The target was a RadC-like JAB domain-containing protein from Sphingomonadaceae.

Target sequence: MPLLDSTQFLLLNDEWTPIHRVSADDDWREVVHELLQHDSQWLVIEQQRFDDQSPAPRWADIRFSRAISRRLRPIEVKLADHVIQGRGHHFSFRAAGLL

Starting antibody Fv, numbered sequentially along each chain: VH: QVQLVQSGAEVKKPGASVKVSCKASGYNFILGGSHWVRQAPGQGLEWMGYINPKRGNTKYAQNFQDRVTMTRDTSISTAYMELSRLRSDDTAVYYCARGVPPVSALFFEYWGQGTTVTVSS VL: DIVMSQSPSSLSASVGDRVTITCKSSQSLYKSNLGLNLLAWYQQKPGKSPKLLIYWASTLQSGVPDRFSGSGSGTDFTLTISSLQPEDFATYYCQQAYNGYTFGQGTKLEIK

Computed backbone of the complex, before any changes:
Amino acid sequence: MPLLDSTQFLLLNDEWTPIHRVSADDDWREVVHELLQHDSQWLVIEQQRFDDQSPAPRWADIRFSRAISRRLRPIEVKLADHVIQGRGHHFSFRAAGLL
Amino acid sequence: QVQLVQSGAEVKKPGASVKVSCKASGYNFILGGSHWVRQAPGQGLEWMGYINPKRGNTKYAQNFQDRVTMTRDTSISTAYMELSRLRSDDTAVYYCARGVPPVSALFFEYWGQGTTVTVSS
Amino acid sequence: DIVMSQSPSSLSASVGDRVTITCKSSQSLYKSNLGLNLLAWYQQKPGKSPKLLIYWASTLQSGVPDRFSGSGSGTDFTLTISSLQPEDFATYYCQQAYNGYTFGQGTKLEIK
């Protein structure tokens, strides 16, 4: 998890409609429980850059995105996007071709 | 750069059907819902329904439920809206619209250019 | 059905003015499990497709000038243009996505 950034998971249904939000600070078992309880098939990583710094991705962000994708595979949930907010802008991994 | 390109204008008689196409490019077609919204001359926007391009399931606005059919062909990234038993008050511009992450399918970030359908005797 | 009511239906304003447009829903658009209000604002110019300005009531869409802002929660929402520009003359629509997808009737903004 990127240091000092505030990160949440937005749970989506199969129409990409948001249905629930979970803090990335929660134990992974709790995140899985929420995914299964809400029958979520898609997840978005919402990340606010510490001190509203640049949203440009860093290696730690890329590693985190990949780690979450790996953890989601056994439960058949897909990472729909990873979005970083900072300085009034955002960076989308999906739009940048990183997903 | 997501782009939605719709089929051309149509002139129809009452009682006929019309089928409008919406071809998507610049994004993975199955990621996000395809919505249809119409606008009669001088009027506001009216949501007609959506199709989930991955699953093919639909939801229609109550006013259109017995006359509209929405389909898609994922091999050519195209959504279709067919409206049957046309009346003169179906004269409108018909838009396809969609959201993609991070905005989601709930809100319409991308719109087609619109297709004018004129229904006249 | 959720009814969306906009006010005013039309207004005239001068370049540089602060403009506010109100949208009221017949029921709350706040989803407590998401912490979000499921409301968006669109701009439409004559002969053109609508353009998304604001989603989740207050989040500014990428590429939209920061003179646009959205506020409100629950049933009452406001679109504000802090300093009106010539390109802002258009019709504005709110849209709910809490249950179904319905638009307000529109607010036409004209040059004085």
């Amino acid at each position: 998890m990127p240091l000092l950034d505030s990160t949440q998971f937005l749970l989506l249904n199969d129409e990409w409609t948001p249905i629930h939000r979970v803090s990335a600070d929660d134990d992974w078992r709790e995140v899985v429980h929420e995914l299964l309880q809400h029958d979520s098939q898609w997840l978005v990583i919402e990340q606010q850059r510490f001190d509203d710094q640049s949203p440009a991705p860093r290696w730690a962000d890329i590693r985190f995105s990949r780690a979450i994708s790996r953890r989601l595979r056994p439960i058949e949930v897909k990472l729909a996007d990873h979005v970083i907010q900072g300085r009034g802008h955002h960076f989308s991994f999906r739009a940048a071709g990183l997903l | 750069q997501v782009q939605l390109v719709q089929s051309g204008a149509e002139v129809k008689k009452p009682g006929a059907s019309v089928k409008v196409s919406c071809k998507a490019s610049g994004y993975n077609f199955i990621l996000g819902g395809s919505h249809w919204v119409r606008q009669a001359p001088g009027q506001g926007l009216e949501w007609m329904g959506y199709i989930n391009p991955k699953r093919g399931n639909t939801k229609y606005a109550q006013n259109f439920q017995d006359r509209v059919t929405m389909t898609r062909d994922t091999s050519i990234s195209t959504a279709y809206m067919e409206l049957s038993r046309l009346r003169s008050d179906d004269t409108a511009v018909y838009y396809c619209a969609r959201g993609v992450p991070p905005v989601s399918a709930l809100f319409f970030e991308y719109w087609g250019q619109g297709t004018t359908v004129t229904v006249s005797s | 059905d959720i009814v969306m009511s906009q006010s005013p239906s039309s207004l005239s304003a001068s370049v540089g003015d602060r403009v506010t447009i109100t949208c009221k829903s017949s029921q709350s658009l706040y989803k407590s499990n998401l912490g979000l209000n499921l409301l968006a604002w669109y701009q439409q110019k004559p002969g053109k497709s609508p353009k998304l300005l604001i989603y989740w009531a207050s989040t500014l869409q990428s590429g939209v000038p920061d003179r646009f802002s959205g506020s409100g929660s629950g049933t009452d929402f406001t679109l504000t243009i802090s300093s009106l520009q010539p390109e802002d003359f258009a019709t504005y629509y709110c849209q709910q996505a809490y249950n179904g997808y319905t638009f307000g009737q529109g607010t036409k903004l004209e040059i004085k």

All structures and binding effects were computational predictions, not measurements.

## Mutant 1

With VH L31Y + VL L34W, the binder was predicted to bind far less avidly than the starting sequence. VH Leu31 had rested against target Trp16 and Trp42, while VL Leu34 had covered target Pro18, Ile19 and His20. The mutant could not be placed reliably. The larger aromatic rings may have crowded these sites, but neither was tested alone.

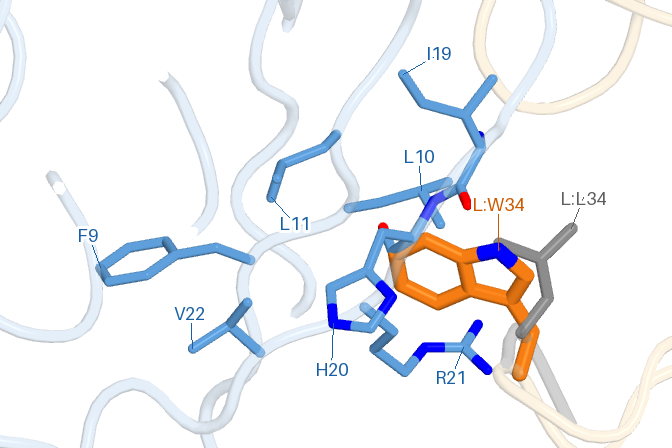
VL L34W overlaid on the parent pose, with the old side chain gray, the new one orange and target residues, including Ile19, His20 and Arg21, blue. Here and below, any dashes link polar atoms that lie close in one sampled model; some don't hold up in repeat predictions, and the text doesn't count them.

## Mutant 2

The VH N57Q variant was expected to bind about as well as the parent sequence and was not kept. VH Asn57 had hydrogen-bonded to target Glu15, whereas the longer glutamine found no lasting partner. That bond therefore seemed to contribute little.

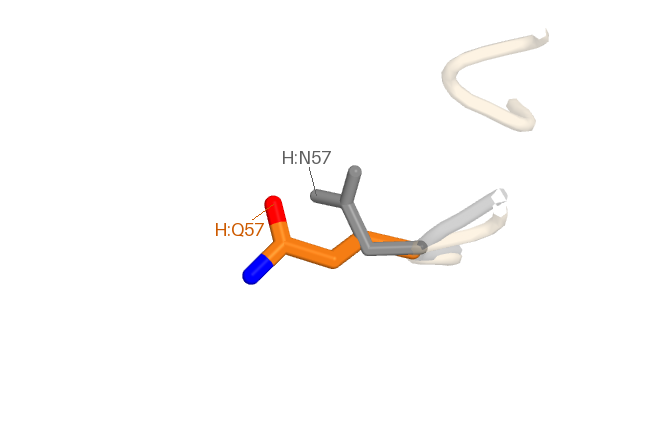
VH N57Q, with the parent overlaid on the mutant pose and no target residue near enough to draw.

## Mutant 3

For VH N52L + VL G35Q, the prediction was better binding, and this became the parent sequence. VH Leu52 lay against target Glu15 as the asparagine had, and VL Gln35, like the glycine, only grazed target Arg21. New contacts arose elsewhere, between VL Leu60 and target Gly88 and between VL Ser62 and target His90. Leucine may have suited the glutamate's methylene groups, but the local contacts did not explain the gain.

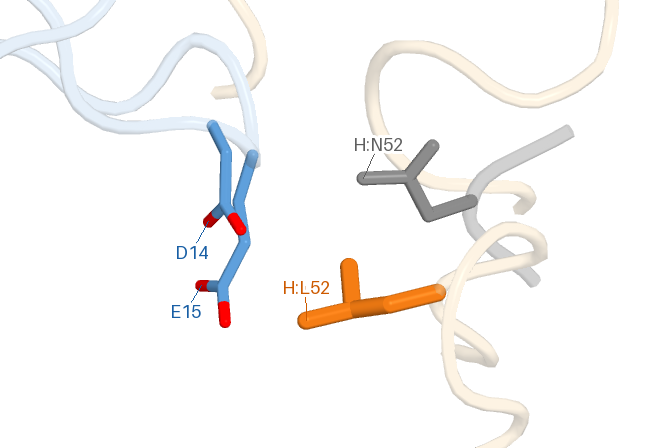
VH N52L beside target Asp14 and Glu15.

## Mutant 4

Next came VH P102Y + VH S104Y, which badly hurt predicted binding. VH Tyr102 kept the proline's contact with target Val83, but VH Tyr104 lost the serine's contact with target Pro18. Although VH Leu106 reached target Thr17, VH Val100 left target Trp16 and VH Pro101 left target Leu12 and Ala80. The added bulk probably changed how CDR-H3 sat.

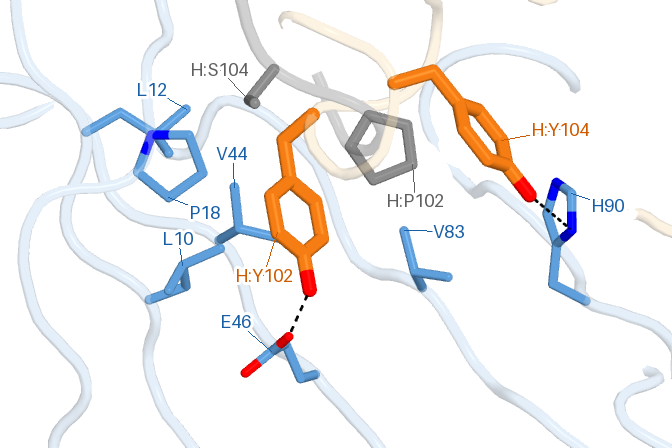
VH P102Y + VH S104Y among target residues including Pro18, Val44 and Val83.

## Mutant 5

Against the target, the VH S104G + VL S62D form was predicted to perform far worse than the parent sequence. VH Gly104 gave up target Pro18 and only brushed Trp16, while VL Asp62 stayed against target His90. VH Pro101 also lost target Leu12, and VL Leu60 lost target Gly88. A looser loop or the added charge could have been responsible.

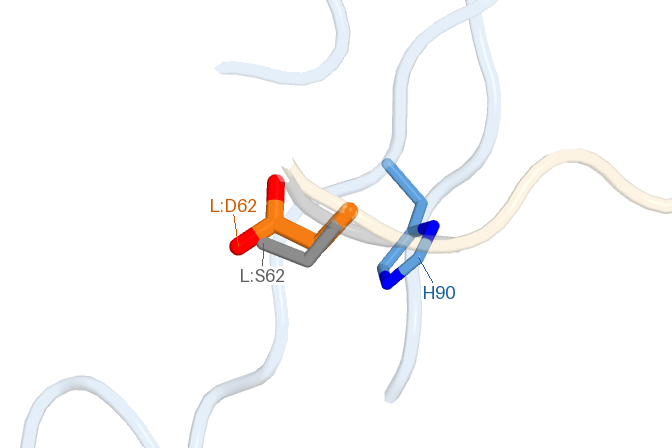
VL S62D beside target His90.

## Mutant 6

Within the binder, the VH P102M + VH A105Y change sharply decreased computed affinity. VH Pro102 had contacted target Val83, and VH Ala105 had sat against target Trp16 with their backbones hydrogen-bonded. No dependable pose emerged for the mutant. Such a close approach may have left little room for larger side chains.

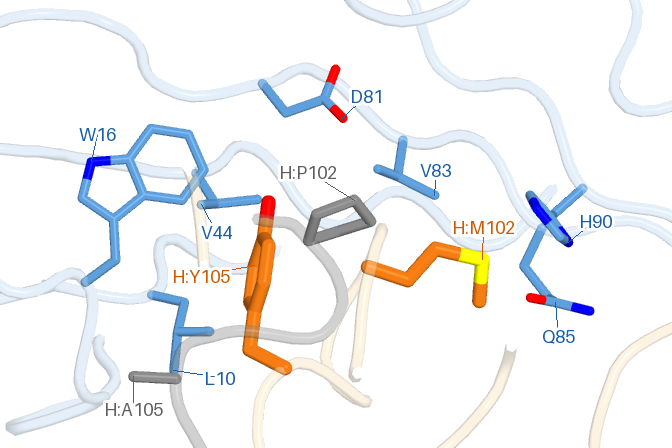
VH P102M + VH A105Y near target residues including Trp16, Asp81 and Val83.

## Mutant 7

With VH N57W + VL Y55E, the binder was expected to bind far less avidly. VH position 57 remained at the fringe of target Glu15, and the VL framework glutamate lost the tyrosine's faint contact with target His90. VH Pro102 gained target Val44 and Asp81, but VH Val100 lost target Trp16 and VH Pro101 lost target Leu12 and Ala80. Since both mutated sites were peripheral, the damage may have been indirect, through CDR-H3.

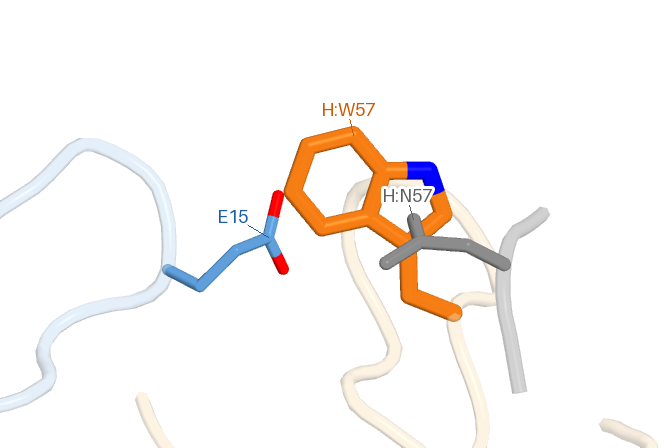
VH N57W beside target Glu15.

## Mutant 8

The VH P101G + VH A105G variant was predicted to bind far less tightly than the parent sequence. VH Pro101 had touched target Leu12, Trp16 and Ala80, and VH Ala105 had also leaned on that tryptophan. The mutant's placement was uncertain. Paired glycines may have made CDR-H3 too flexible, though their separate effects were unknown.

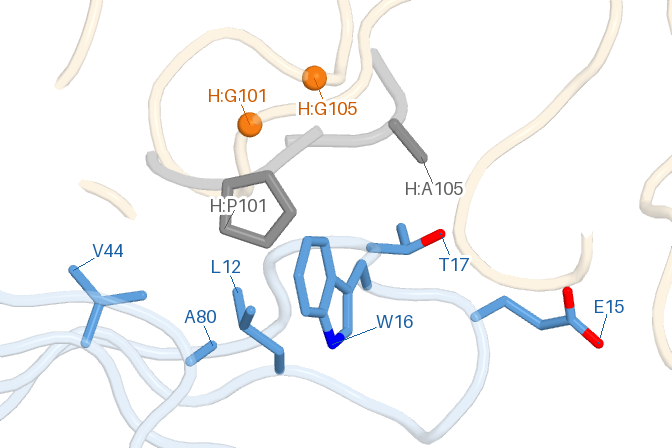
VH P101G + VH A105G near target residues including Leu12, Trp16 and Ala80.

## Mutant 9

For VH A105R, the computed verdict was worse binding. Arginine preserved the alanine's packing and backbone hydrogen bond with target Trp16, and added packing and a hydrogen bond with target Thr17. The VH Pro101 backbone also bonded to target Arg94. These gains did not explain the decline, which may have reflected the cost of confining a long, charged side chain.

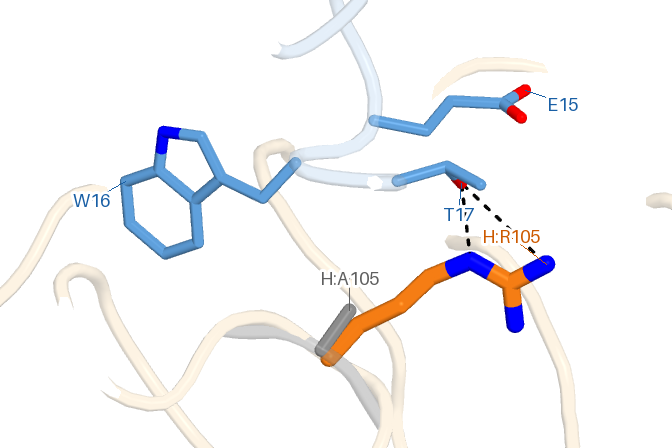
VH A105R beside target Glu15, Trp16 and Thr17.

## Mutant 10

Next came VH G32F + VH K54A, which severely hurt modelled binding. VH Gly32 had lain just within reach of target Glu15 and Trp16, and VH Lys54 had formed a salt bridge with target Asp14. The mutant had no trustworthy pose. Alanine could not supply that charge pairing, and phenylalanine may not have fitted where glycine had.

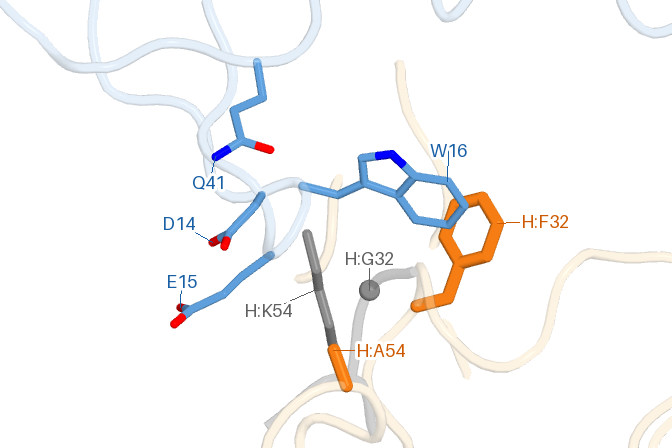
VH G32F + VH K54A overlaid on the parent pose near target Asp14, Glu15, Trp16 and Gln41.

## Mutant 11

Against the target, the VL L36N + VL L60D form was predicted to perform better than the parent sequence, which it replaced. The leucines had packed against target Arg21 and Gly88, respectively, and their polar replacements made only glancing contacts. However, VL Gln35 now hydrogen-bonded to target Gln8 and the Arg21 backbone, and VL Trp56 met target Leu10. Together, the mutations may have let these neighbours settle into better positions.

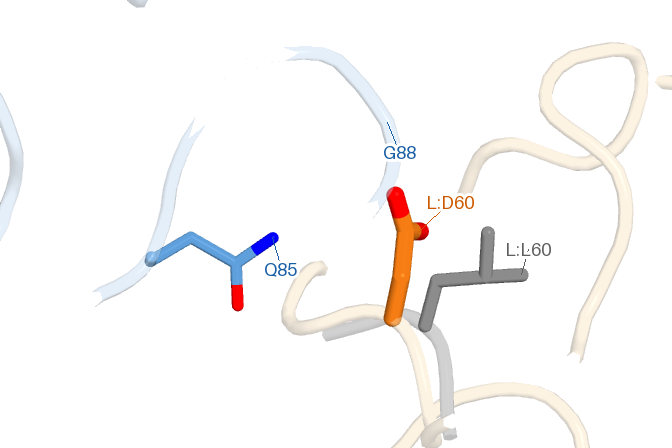
VL L60D beside target Gln85 and Gly88.

## Mutant 12

Within the binder, the VH P101W + VL Q35S change greatly decreased predicted affinity. VH Trp101 spread over target Leu10, Leu12, Trp16 and Val44 and hydrogen-bonded to Asp81, but the short VL Ser35 lost the glutamine's hydrogen bonds. The pose shifted, breaking the VH Arg55 salt bridge to target Glu15 and separating VH Val100 and Pro102 from target Trp16 and Val83. These losses apparently outweighed the tryptophan's broader reach.

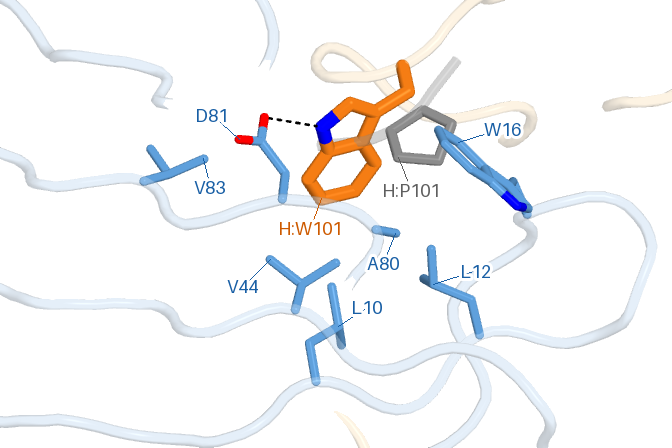
VH P101W among target residues including Leu12, Trp16, Val44 and Asp81.

## Mutant 13

With VL L34I + VL Q35E, the binder was modelled to bind far less avidly. VL Leu34 had lain along target Pro18 to His20, beside the VL Gln35 bonds to target Gln8 and Arg21. No reliable pose was found. Despite their similar sizes, isoleucine branches closer to the backbone than leucine, and charged glutamate lacks glutamine's hydrogen-bond donor. Either difference could have mattered.

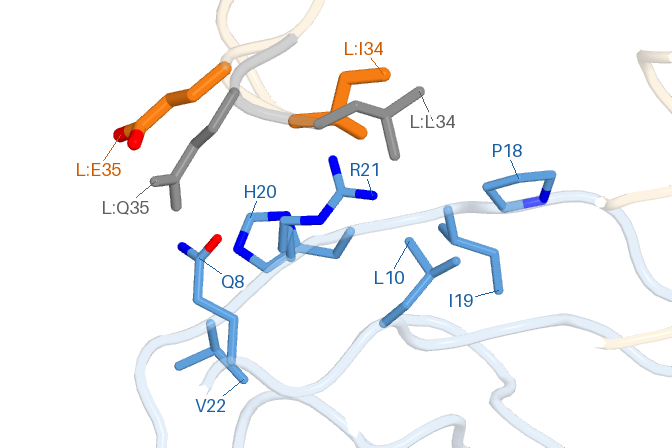
VL L34I + VL Q35E overlaid on the parent pose near target residues including Gln8, Pro18 and Arg21.

## Mutant 14

The VL N33F variant was expected to bind far less tightly than the parent sequence. Phenylalanine kept the backbone bond to target Arg21 and gained packing and a backbone hydrogen bond with target His20, but lost the asparagine's bond to the target Ile19 backbone. VH Pro101 and VL Trp56 also left target Leu12 and Leu10, respectively. Aromatic packing seemed a poor substitute for a well-placed amide.

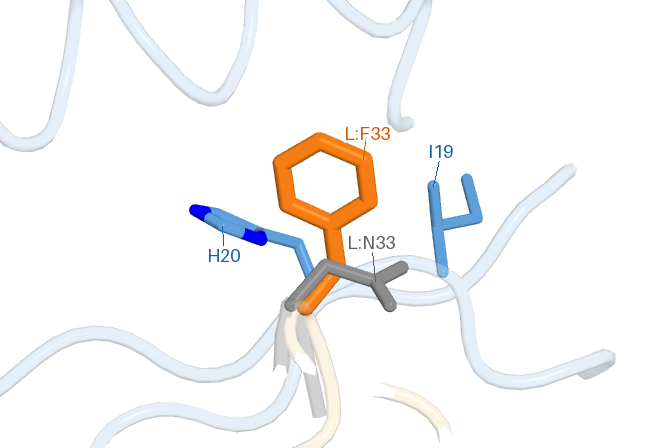
VL N33F beside target Ile19 and His20.

## Mutant 15

For VL N33D + VL T59H, the prediction was worse binding. VL Asp33 retained the backbone pairing with target Arg21 but lost the Ile19 bond, plausibly because aspartate lacks the amide donor. VL position 59 still only skimmed target Gln85. VH Pro102 gained target His90 and Ser92, while the VH Ala105 backbone bond to target Trp16 disappeared, as did the VH Pro101 and VL Trp56 contacts with target Leu12 and Leu10.

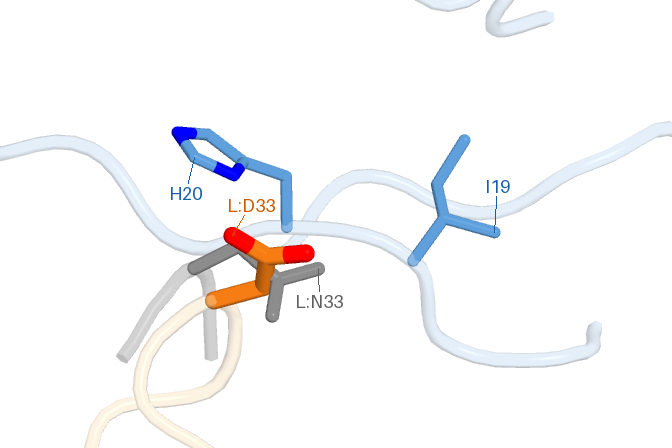
VL N33D beside target Ile19 and His20.

## Mutant 16

Next came VH P101S, which greatly helped predicted binding and was carried forward. Proline had contacted target Leu12, Trp16 and Ala80, whereas serine scarcely reached Trp16. The neighbouring VH Pro102 moved from target Val83 onto Trp16, Val44 and Ala80, while VH Leu31 lost target Trp42 and VH Val100 lost target Trp16. A small, less constrained residue probably let VH Pro102 fit this hydrophobic patch better.

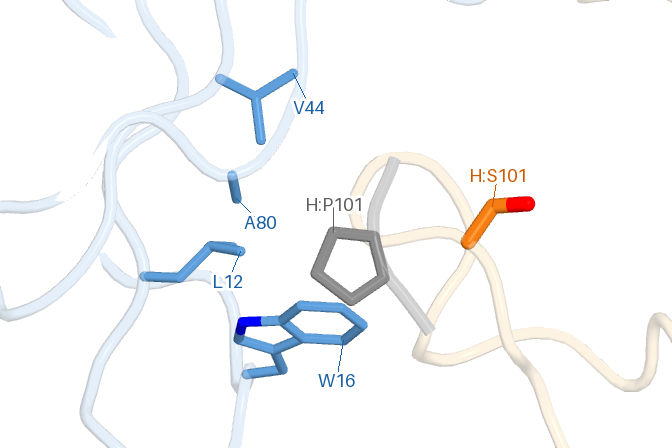
VH P101S near target Leu12, Trp16, Val44 and Ala80.

## Mutant 17

Against the target, the VH L106F + VL L34V form was computed to perform far worse than the parent sequence. Both leucines had pressed on target Pro18, with VL Leu34 extending to target Ile19 and His20. The mutant could not be positioned with confidence. Phenylalanine may have been too bulky, or valine too short.

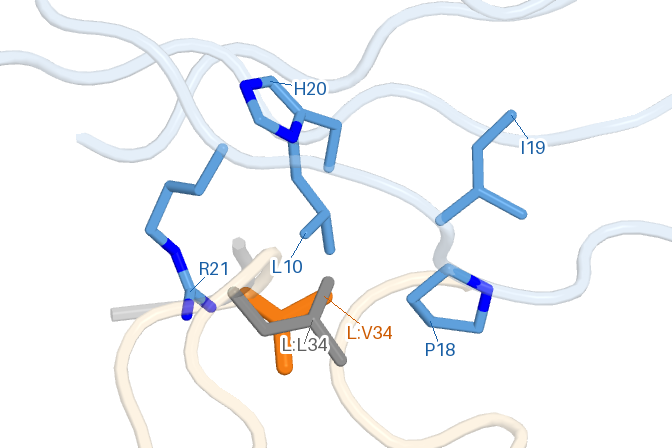
VL L34V near target residues including Pro18, Ile19 and His20.

## The best design and what the target favored

Mutant 16 was the best overall, with far better predicted binding than the start and a confidently modelled interface. It carried VH N52L + VH P101S + VL G35Q + VL L36N + VL L60D.

Final sequence: VH: QVQLVQSGAEVKKPGASVKVSCKASGYNFILGGSHWVRQAPGQGLEWMGYILPKRGNTKYAQNFQDRVTMTRDTSISTAYMELSRLRSDDTAVYYCARGVSPVSALFFEYWGQGTTVTVSS VL: DIVMSQSPSSLSASVGDRVTITCKSSQSLYKSNLQNNLLAWYQQKPGKSPKLLIYWASTDQSGVPDRFSGSGSGTDFTLTISSLQPEDFATYYCQQAYNGYTFGQGTKLEIK

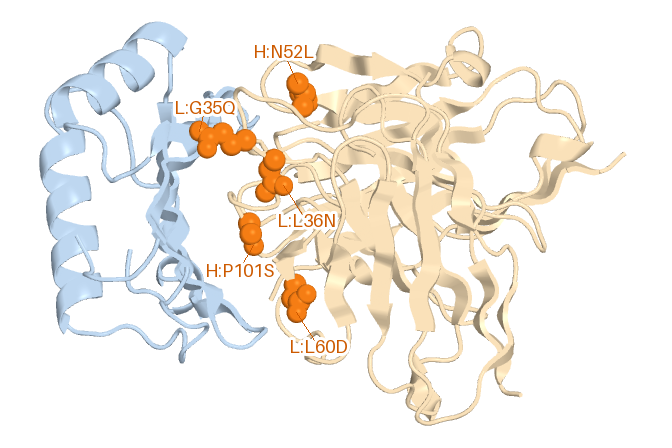
The final complex, with the target pale blue, the binder pale orange and side chains that differ from the start as orange spheres.

Along target Pro18 to Arg21, the predictions favored an amide, a leucine and another amide at VL positions 33 to 35. VL Asn33 and Gln35 bonded to the target backbone, the latter also reaching target Gln8, while VL Leu34 and Trp56 supplied packing. Every mutant replacing VL Leu34 fared far worse, though each carried another mutation. Polar VL Asn36 and Asp60 were favored as a pair.

At the target's hydrophobic patch around Trp16, Val44 and Ala80, the predictions favored a compact CDR-H3, with serine at VH 101 and proline at VH 102. VH Val103 covered target Glu46 and Val83, VH Leu106 met target Pro18, and VH Leu31 met target Trp16. The acidic target Asp14 and Glu15 were matched by positive VH Lys54 and Arg55, with VH Leu52 alongside and VH Gly32 close enough for backbone pairing.

The predictions argued against bulky substitutions or paired glycines in CDR-H3, acids in place of the CDR-L1 amides, and trading their hydrogen bonds for extra packing. Much of that evidence came from double mutants. The clearest single-site preferences were serine over proline at VH 101, alanine over arginine at VH 105, and asparagine over phenylalanine at VL 33.